Substitutions in a nanobody designed against ribosomal protein bS6

The target was small ribosomal subunit protein bS6 from the Terrabacteria group: MRKYETVFIVNPDLDDEATEAVVEKILDTINNTKGEVVKADKWGTKKLAYEVQDYKAGYYTVVNFKGEAETVDELERVYRITDTILKFLILKDEE

The starting nanobody, numbered sequentially rather than by an antibody scheme, was: DVQLQASGGGSVQAGGSLRLSCVASQNTLDLELMGWYRQVPGSQRERVALIFAGLSPVAGSVEGRFTISRDNAKNSIYLQMNNLKPEDSAVYYCRAYIEGDYWGQGTQVTVSS

Predicted starting complex, target first:
Amino acid sequence: MRKYETVFIVNPDLDDEATEAVVEKILDTINNTKGEVVKADKWGTKKLAYEVQDYKAGYYTVVNFKGEAETVDELERVYRITDTILKFLILKDEE
Amino acid sequence: DVQLQASGGGSVQAGGSLRLSCVASQNTLDLELMGWYRQVPGSQRERVALIFAGLSPVAGSVEGRFTISRDNAKNSIYLQMNNLKPEDSAVYYCRAYIEGDYWGQGTQVTVSS
């Protein structure tokens, strides 16, 4: 297995239950593809205190995981088809 | 290769402020992710603040007290730390990702009660 870090931003307009479901979908994707979630940091919704927002805020989650090539391929596929994920990045967490 | 040099650490009494700086050897405009992390000996490195996707979130434990920012003209990122507490004492590391993962050497922050 190789070490990875992924950061993703969930649509801030979702309620807490829907947001948690998106996060769990991502964690499950890792676990179901020969991966292992090492740490998940849920930073929560970061909204600037302004009258108007158009995705200038989002629910930030950062996950450290170990996985195979299929783990990363499937994670990227799931990210791309999940409309409620606004942006993502998958990083190799190698020294 | 990106080289990162962290500075600005030091000793301060509780309630005080410090500003950490991290100078990158390359233009920070093209960095995909930038951030500050901290580590106390014997513990895992903790994420403190990020710049990603045009937003600059901080960890809940430091919300309202710490702010991450950048100055592209100086190829630098900063961590402004206000209302410091003894539990903020750690070695602080800056990180940058651009086709590779790069870390600064760390700068010690010590907050006395």
């Amino acid at each position: 297995m190789r070490k990875y870090e992924t950061v993703f931003i969930v649509n801030p307009d979702l309620d807490d239950e829907a947001t948690e479901a998106v996060v769990e979908k991502i964690l499950d994707t890792i676990n179901n593809t020969k991966g292992e979630v090492v740490k998940a940091d849920k930073w929560g919704t970061k909204k600037l205190a302004y009258e108007v927002q158009d995705y200038k805020a989002g629910y930030y989650t950062v996950v450290n995981f170990k996985g195979e090539a299929e783990t990363v391929d499937e994670l990227e596929r799931v990210y791309r088809i999940t409309d409620t994920i606004l942006k993502f990045l998958i990083l190799k967490d190698e020294e | 290769d990106v080289q990162l040099q962290a500075s600005g650490g030091g000793s301060v009494q509780a309630g005080g402020s410090l500003r950490l700086s991290c100078v990158a050897s390359q233009n920070t405009l093209d960095l995909e992710l930038m951030g500050w992390y901290r580590q106390v000996p014997g513990s895992q490195r903790e994420r403190v603040a990020l710049i990603f996707a045009g937003l600059s979130p901080v960890a809940g434990s430091v919300e309202g007290r710490f702010t991450i920012s950048r100055d592209n003209a100086k190829n630098s990122i900063y961590l402004q730390m206000n209302n410091l507490k003894p539990e903020d004492s750690a070695v602080y590391y800056c990180r940058a990702y651009i086709e590779g993962d790069y870390w600064g050497q760390g700068t010690q922050v010590t907050v006395s009660s």

All structures and binding outcomes were computed, not measured.

The F52N/P57I mutant was predicted to bind worse than the starting design. In the binder's CDR2, Phe52 had rested against target Val7, Ile9, Tyr60, Lys87, Phe88 and Leu89, and Pro57 against target Trp43, Lys46 and Tyr60. The mutant could not be placed reliably. A small polar asparagine probably suited this largely hydrophobic surface poorly, although losing the rigid proline may also have mattered.

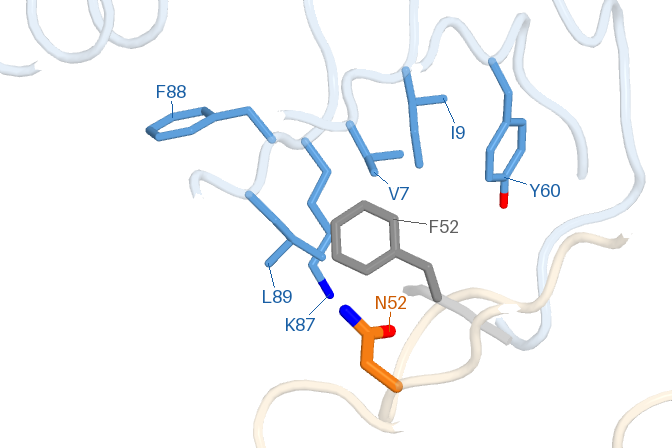
F52N near target Val7, Ile9, Tyr60 and Phe88, with the old side chain gray, the new one orange and target residues blue. Here and below, any dashes link polar atoms that lie close in one sampled model; the discussion ignores those that don't recur across predictions.

L33I/L55V gave the predicted advantage to the starting design. Binder Leu33, in CDR1, had touched target Leu89, while Leu55, in CDR2, had met target Ala57 and Tyr60. No dependable complex emerged. Both substitutions kept hydrophobic character but moved the branch point nearer the backbone, suggesting that shape mattered at one site or both.

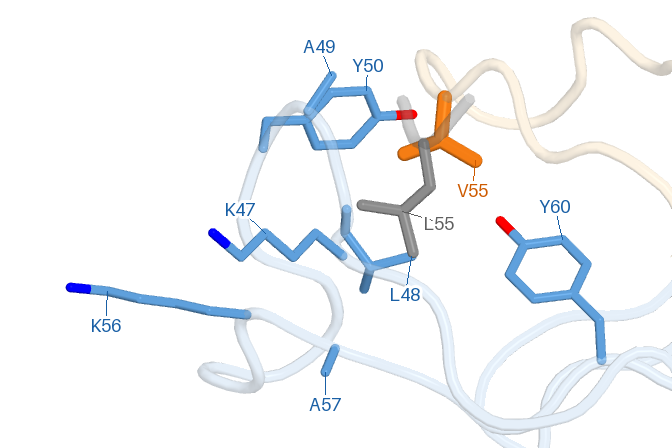
L55V near target Leu48, Ala57 and Tyr60.

L50F/Y97W left the nanobody a weaker predicted binder. Its Leu50 (CDR2) had lain against target Trp43, and its Tyr97 (CDR3) against target Leu89 and Leu91. Either larger side chain may have crowded the target's sheet, but the mutant's position was too uncertain to show this.

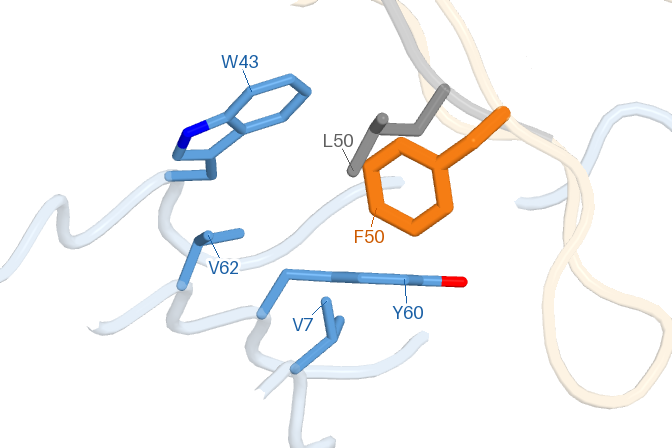
L50F near target Val7, Trp43, Tyr60 and Val62.

Judged against the starting design, the modelled hold of V58M/Y97L was looser. Binder Val58, in CDR2, had made a backbone hydrogen bond to target Lys46, and the second substitution removed the ring that met target Leu89 and Leu91. Without a trustworthy arrangement of the chains, the loss could not be traced to either change.

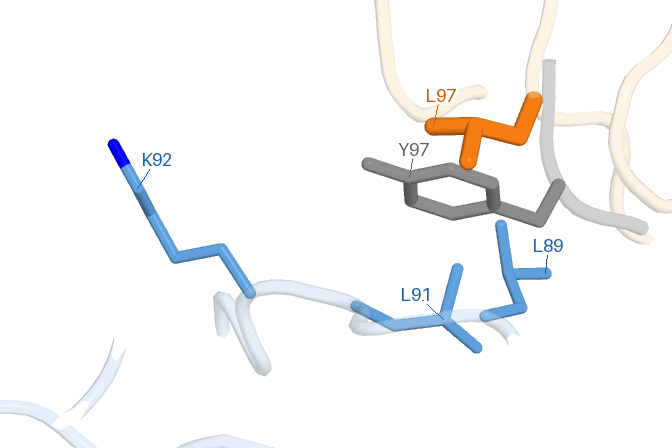
Y97L near target Leu89, Leu91 and Lys92.

For V58Y, binding was expected to be on par with the starting design's. The tyrosine only grazed target Trp43, the backbone bond to target Lys46 disappeared, and binder Ala59 lost its contact with target Trp43. These contacts therefore appeared dispensable here. The substitution was not kept.

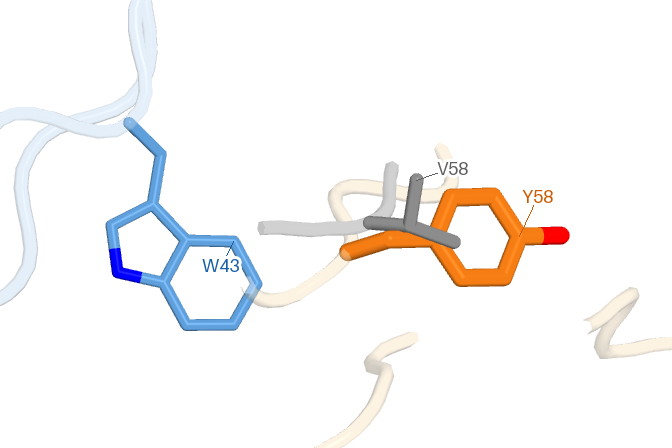
V58Y beside target Trp43.

E32D seemed neutral for predicted binding. This CDR1 residue touched target Leu89 as either glutamate or aspartate, so the contact apparently tolerated a shorter side chain of the same charge. The starting sequence remained the best design so far.

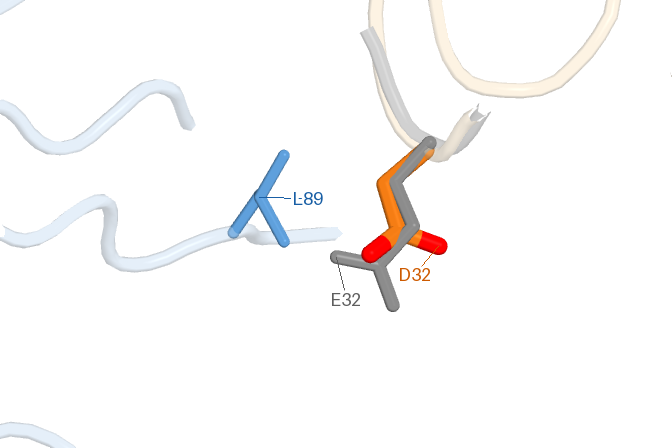
E32D beside target Leu89.

The L50E/L55Y mutant was predicted to bind better and became the best design so far. Binder Tyr55 kept leucine's contacts with target Ala57 and Tyr60 and also reached Ile9, Leu48 and Gly58. Binder position 50 traded its contact with target Trp43 for a hydrogen bond to target Tyr60, but brought a like charge near target Glu5, which lost its hydrogen bond to binder framework Tyr37. The gains presumably outweighed these costs, though neither substitution was tested alone.

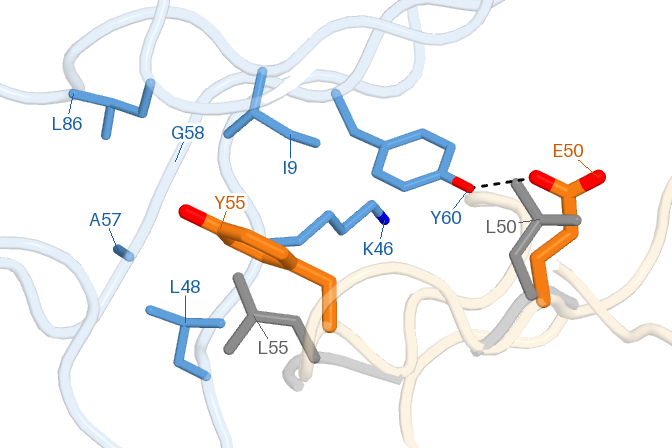
L55Y and L50E near target Ile9, Leu48, Ala57, Gly58 and Tyr60.

With G54S/Y97F, the predicted advantage went to the best design so far. Binder Gly54, in CDR2, had shared a main-chain hydrogen bond with target Ala49; serine lost it and only brushed target Leu48 and Val52. Binder Phe97 still met target Leu91, and binder Tyr55 gained a hydrogen bond to the backbone of target Gly58. The lost main-chain pairing may have contributed to the decline.

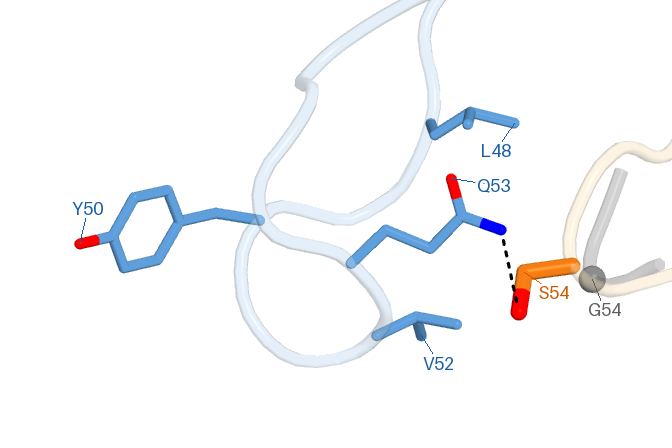
G54S near target Leu48, Tyr50, Val52 and Gln53.

A53L/G54Y made the nanobody a weaker binder in the prediction. In CDR2, Leu53 touched target Lys87 as alanine had, while Tyr54 kept the main-chain bond to target Ala49 and added a contact with target Leu48. The contacts did not explain the decline.

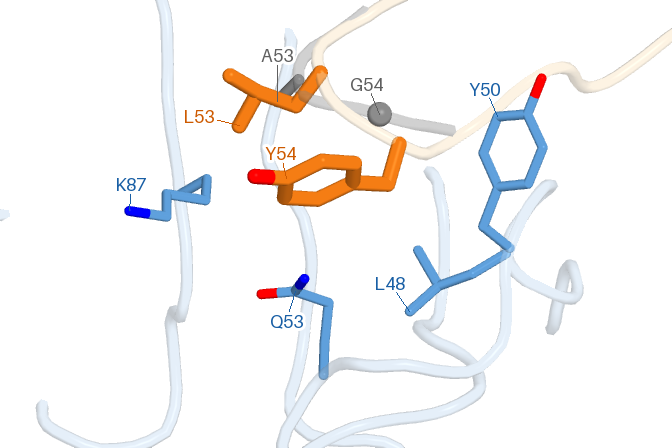
G54Y and A53L near target Leu48, Tyr50, Gln53 and Lys87.

Relative to the best design so far, A59Q/Y97H had a looser computed hold. Binder Ala59, in CDR2, had sat against target Trp43, and binder Tyr97 against target Leu91. More polar replacements may have suited these nonpolar partners less well, but no reliable binding geometry was obtained.

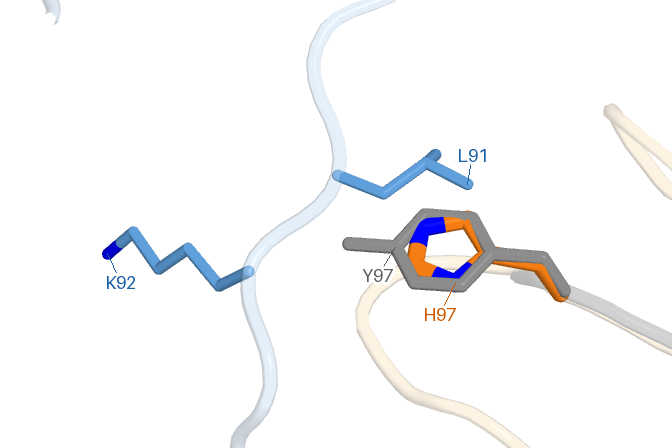
Y97H near target Leu91 and Lys92.

For D101S, binding was expected to be stronger, and the substitution was carried forward with L50E/L55Y. In CDR3, Asp101 had made no consistent target contact, whereas Ser101 formed a backbone hydrogen bond to target Glu94. Because that bond did not use the serine hydroxyl, the benefit plausibly came from removing a negative charge near the target's acidic C-terminus.

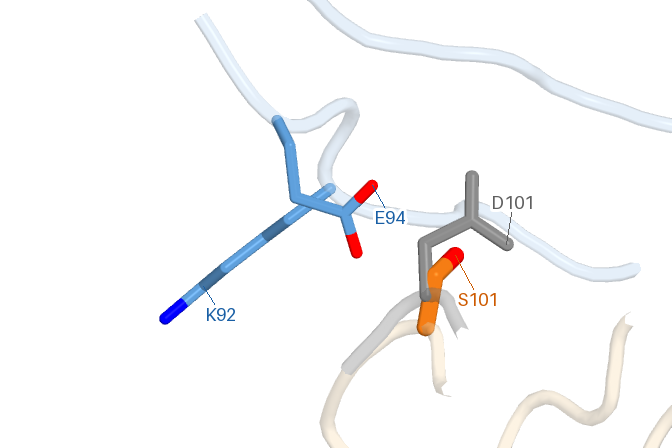
D101S near target Lys92 and Glu94.

G54F/Y97L seemed to hurt predicted binding. Binder position 54 lost its main-chain bond to target Ala49 and found no lasting partner. Binder Leu97 touched target Glu5, Leu91 and Asp93 but lacked tyrosine's hydrogen bond to the backbone of target Lys92. Binder Tyr55 also lost contact with target Lys46, Ala57 and Gly58. New salt bridges, from binder Arg47 and Arg95 to target Asp41 and Asp93 respectively, apparently did not compensate.

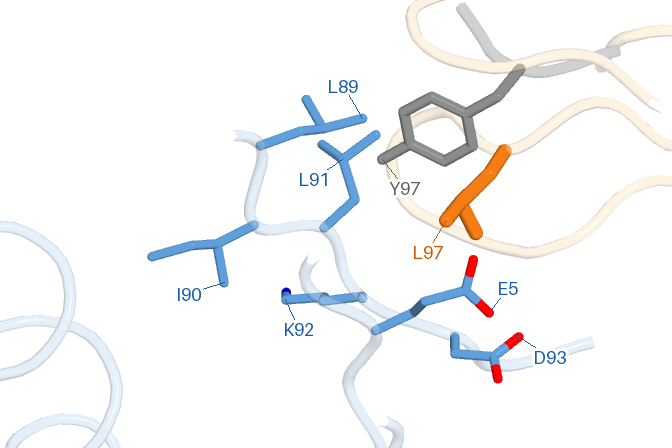
Y97L near target Glu5, Leu91, Lys92 and Asp93.

The Y55L/S56A mutant was predicted to bind far better and became the best design so far. The restored binder Leu55 kept contact with target Ile9, Leu48, Gly58 and Tyr60 while giving up Lys46 and Ala57. Its CDR2 neighbour Ala56 lightly touched target Ala49 and Tyr50, where serine had made no regular contact. Binder Ile51 now met target Tyr50, and the backbone of binder Ala53 hydrogen-bonded to target Tyr55. Target Glu5 regained its bond to binder Tyr37 and was no longer close to binder Glu50. Together, the substitutions probably let CDR2 settle more snugly against the target loop around Tyr50.

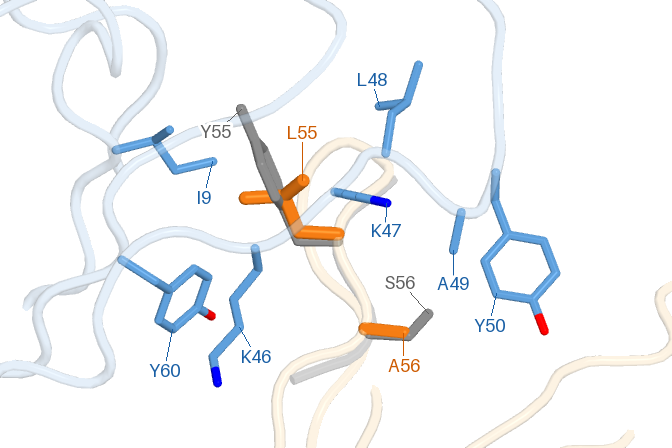
Y55L and S56A near target Ile9, Leu48, Ala49, Tyr50 and Tyr60.

L55E gave a large predicted advantage to the best design so far. The binder's leucine had nestled among target Ile9, Leu48, Gly58 and Tyr60, and with glutamate no convincing complex was found. This single substitution suggested that the largely nonpolar site could not repay the cost of removing a carboxylate from water.

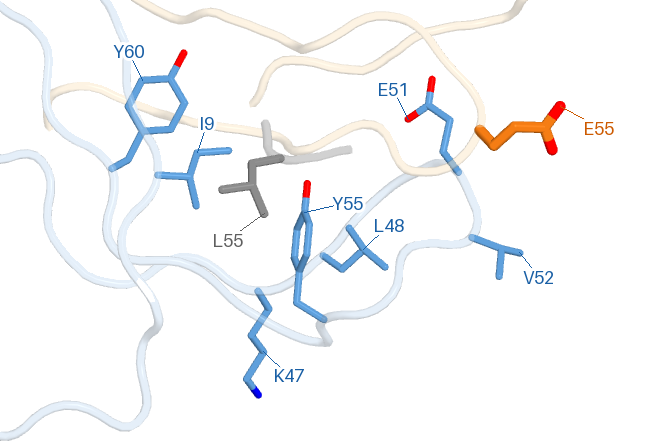
L55E, laid onto the earlier design's pose, near target Ile9, Leu48, Tyr55 and Tyr60.

A53M left the nanobody a far weaker predicted binder. Methionine still touched target Lys87, but the backbone bond to target Tyr55 was lost, as were the backbone bonds from binder Gly54 to target Tyr50 and Glu51. Target Glu5 again lay near binder Glu50 and lost its bond to binder Tyr37. The longer side chain probably kept the CDR2 backbone from seating against the target loop.

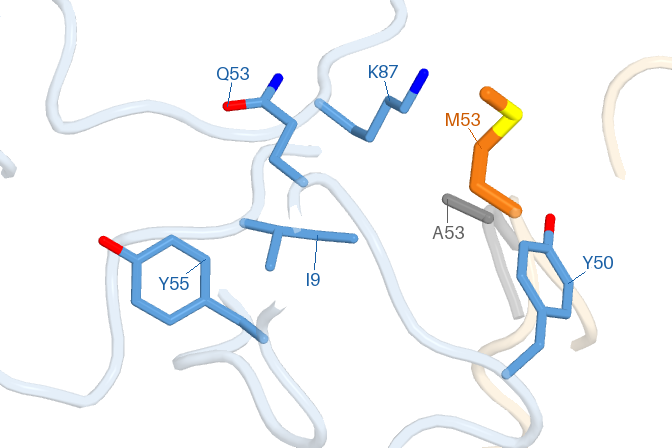
A53M near target Tyr50, Gln53, Tyr55 and Lys87.

Compared with the best design so far, the modelled hold of F52W/V58G was far looser. Binder Trp52 reached the same target residues as phenylalanine, while binder Gly58 lost valine's light contacts with target Trp43 and Lys46. The nanobody shifted, separating its Ile51 and Ala53 from target Tyr50 and Tyr55 and bringing its Glu50 near target Glu5, although its Arg47 gained bonds to target Asp41 and Asn64. The larger ring, the more flexible backbone or both could have caused the movement.

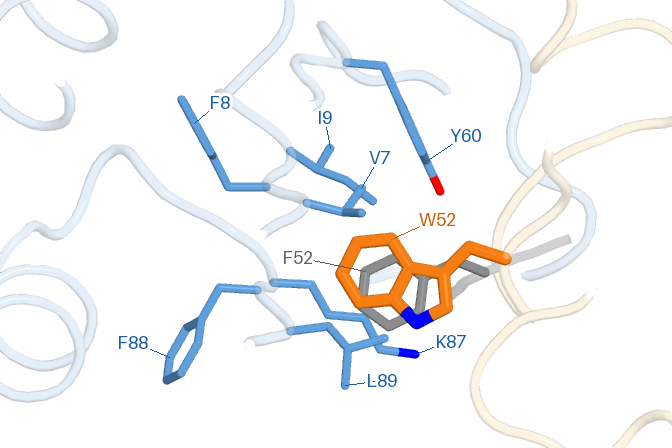
F52W near target Val7, Ile9, Tyr60, Lys87, Phe88 and Leu89.

For E32M/I51L, binding was expected to be far weaker. Binder Met32 preserved the contact with target Leu89, but binder Leu51 lost isoleucine's contact with target Tyr50. Hydrogen bonds from binder Tyr37, Ala53 and Gly54 to target Glu5, Tyr55 and Glu51, respectively, also disappeared. Binder Glu50 approached target Glu5, and binder Val58 regained its backbone bond to target Lys46. The pattern suggested that isoleucine's shape helped position CDR2, though an effect of E32M was not excluded.

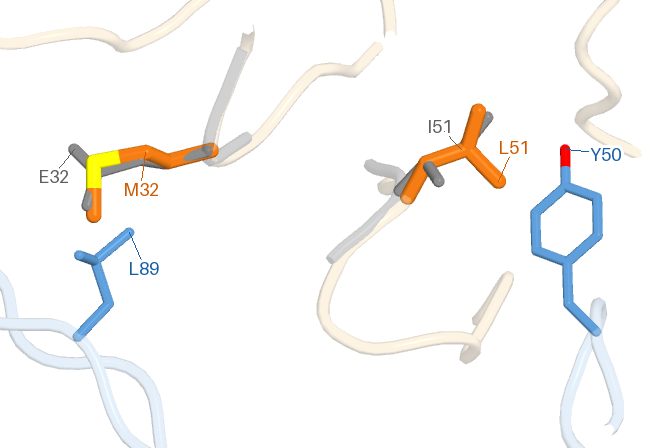
E32M and I51L with target Tyr50 and Leu89.

A53S/L55F seemed to hurt predicted binding severely. Binder Phe55 added target Lys46 and Ala57 to leucine's contacts, as tyrosine had, while binder Ser53 only skimmed target Leu48 and Lys87 and lost the backbone bond to target Tyr55. Target Tyr50 lost its contact with binder Ile51 and its hydrogen bond to binder Arg70, and target Glu51 lost its bond to binder Gly54. Wider contact at position 55 apparently did not offset a poorer fit along the loop.

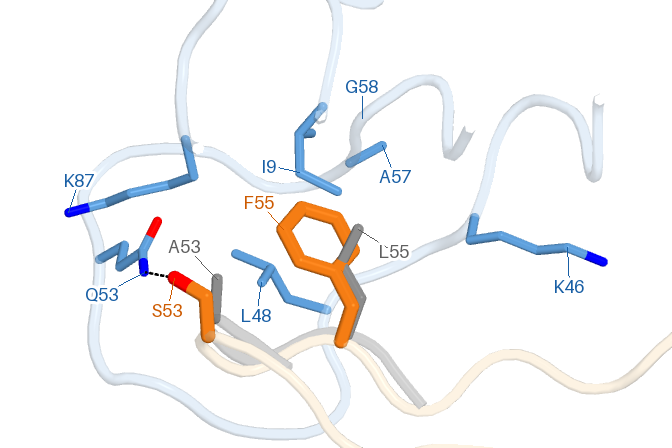
L55F and A53S near target Ile9, Lys46, Leu48, Ala57 and Lys87.

The L55S/G100N mutant was predicted to bind far worse. Binder Ser55 retained only target Tyr60 among leucine's partners, and binder Glu50 and Ile51 no longer lay against target Tyr60 and Tyr50, respectively. In CDR3, Asn100 made the same marginal contact with target Glu94 as glycine. An underfilled hydrophobic site at position 55 was the likelier cause, although the substitutions were not separated.

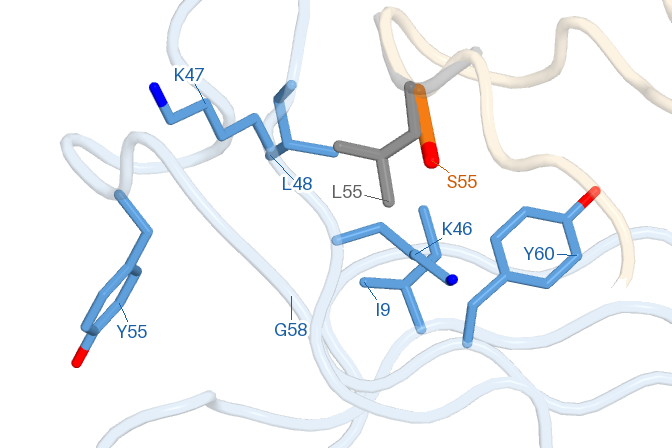
L55S near target Ile9, Leu48, Gly58 and Tyr60.

The best design overall carried L50E/S56A/D101S, with position 55 returned to leucine, and was predicted to bind far better than the start. Its sequence was: DVQLQASGGGSVQAGGSLRLSCVASQNTLDLELMGWYRQVPGSQRERVAEIFAGLAPVAGSVEGRFTISRDNAKNSIYLQMNNLKPEDSAVYYCRAYIEGSYWGQGTQVTVSS

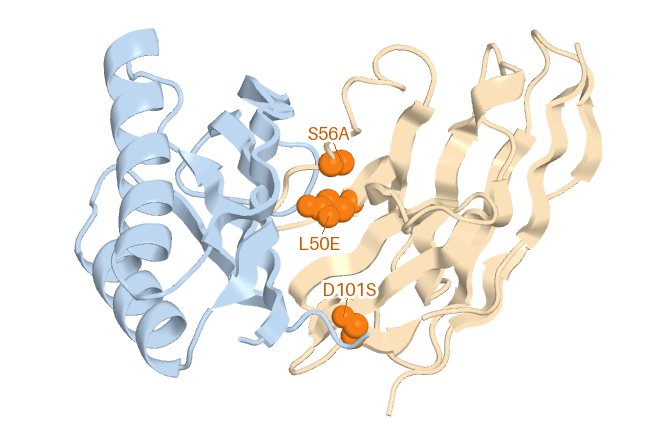
The whole final complex, with the target pale blue, the binder pale orange and the side chains of L50E, S56A and D101S as orange spheres.

The predictions favored an interface carried mainly by CDR2, with well-fitted hydrophobic side chains on the target's sheet. Binder Phe52 covered the patch around target Val7, Ile9 and Phe88, binder Leu55 sat among target Ile9, Leu48 and Tyr60, and binder Pro57 and Ala59 met target Trp43. They also favored isoleucine at binder position 51, against target Tyr50, and small residues at 53 and 54, whose backbones bonded to the target loop from Ala49 to Tyr55. Binder Glu50, hydrogen-bonded to target Tyr60, and binder Ala56 belonged to the preferred combination, but neither was tested alone.

Around this core, the preferred model placed binder Tyr37, Arg47 and Arg95 at target Glu5, paired binder Glu63 and Arg70 with target Lys46 and Glu51, and kept binder Tyr97 against target Leu91 and the Lys92 backbone. Serine was favored over aspartate at binder position 101, although its bond to target Glu94 did not persist in the final model. Aspartate at 32 and tyrosine at 58 were tolerated in the starting design. The predictions most clearly disfavored a negative charge at binder position 55 and a long side chain at 53. With less certainty, since other changes accompanied them, they disfavored replacing binder Ile51, Phe52, Gly54 or Tyr97, and rearrangements that brought binder Glu50 back toward target Glu5.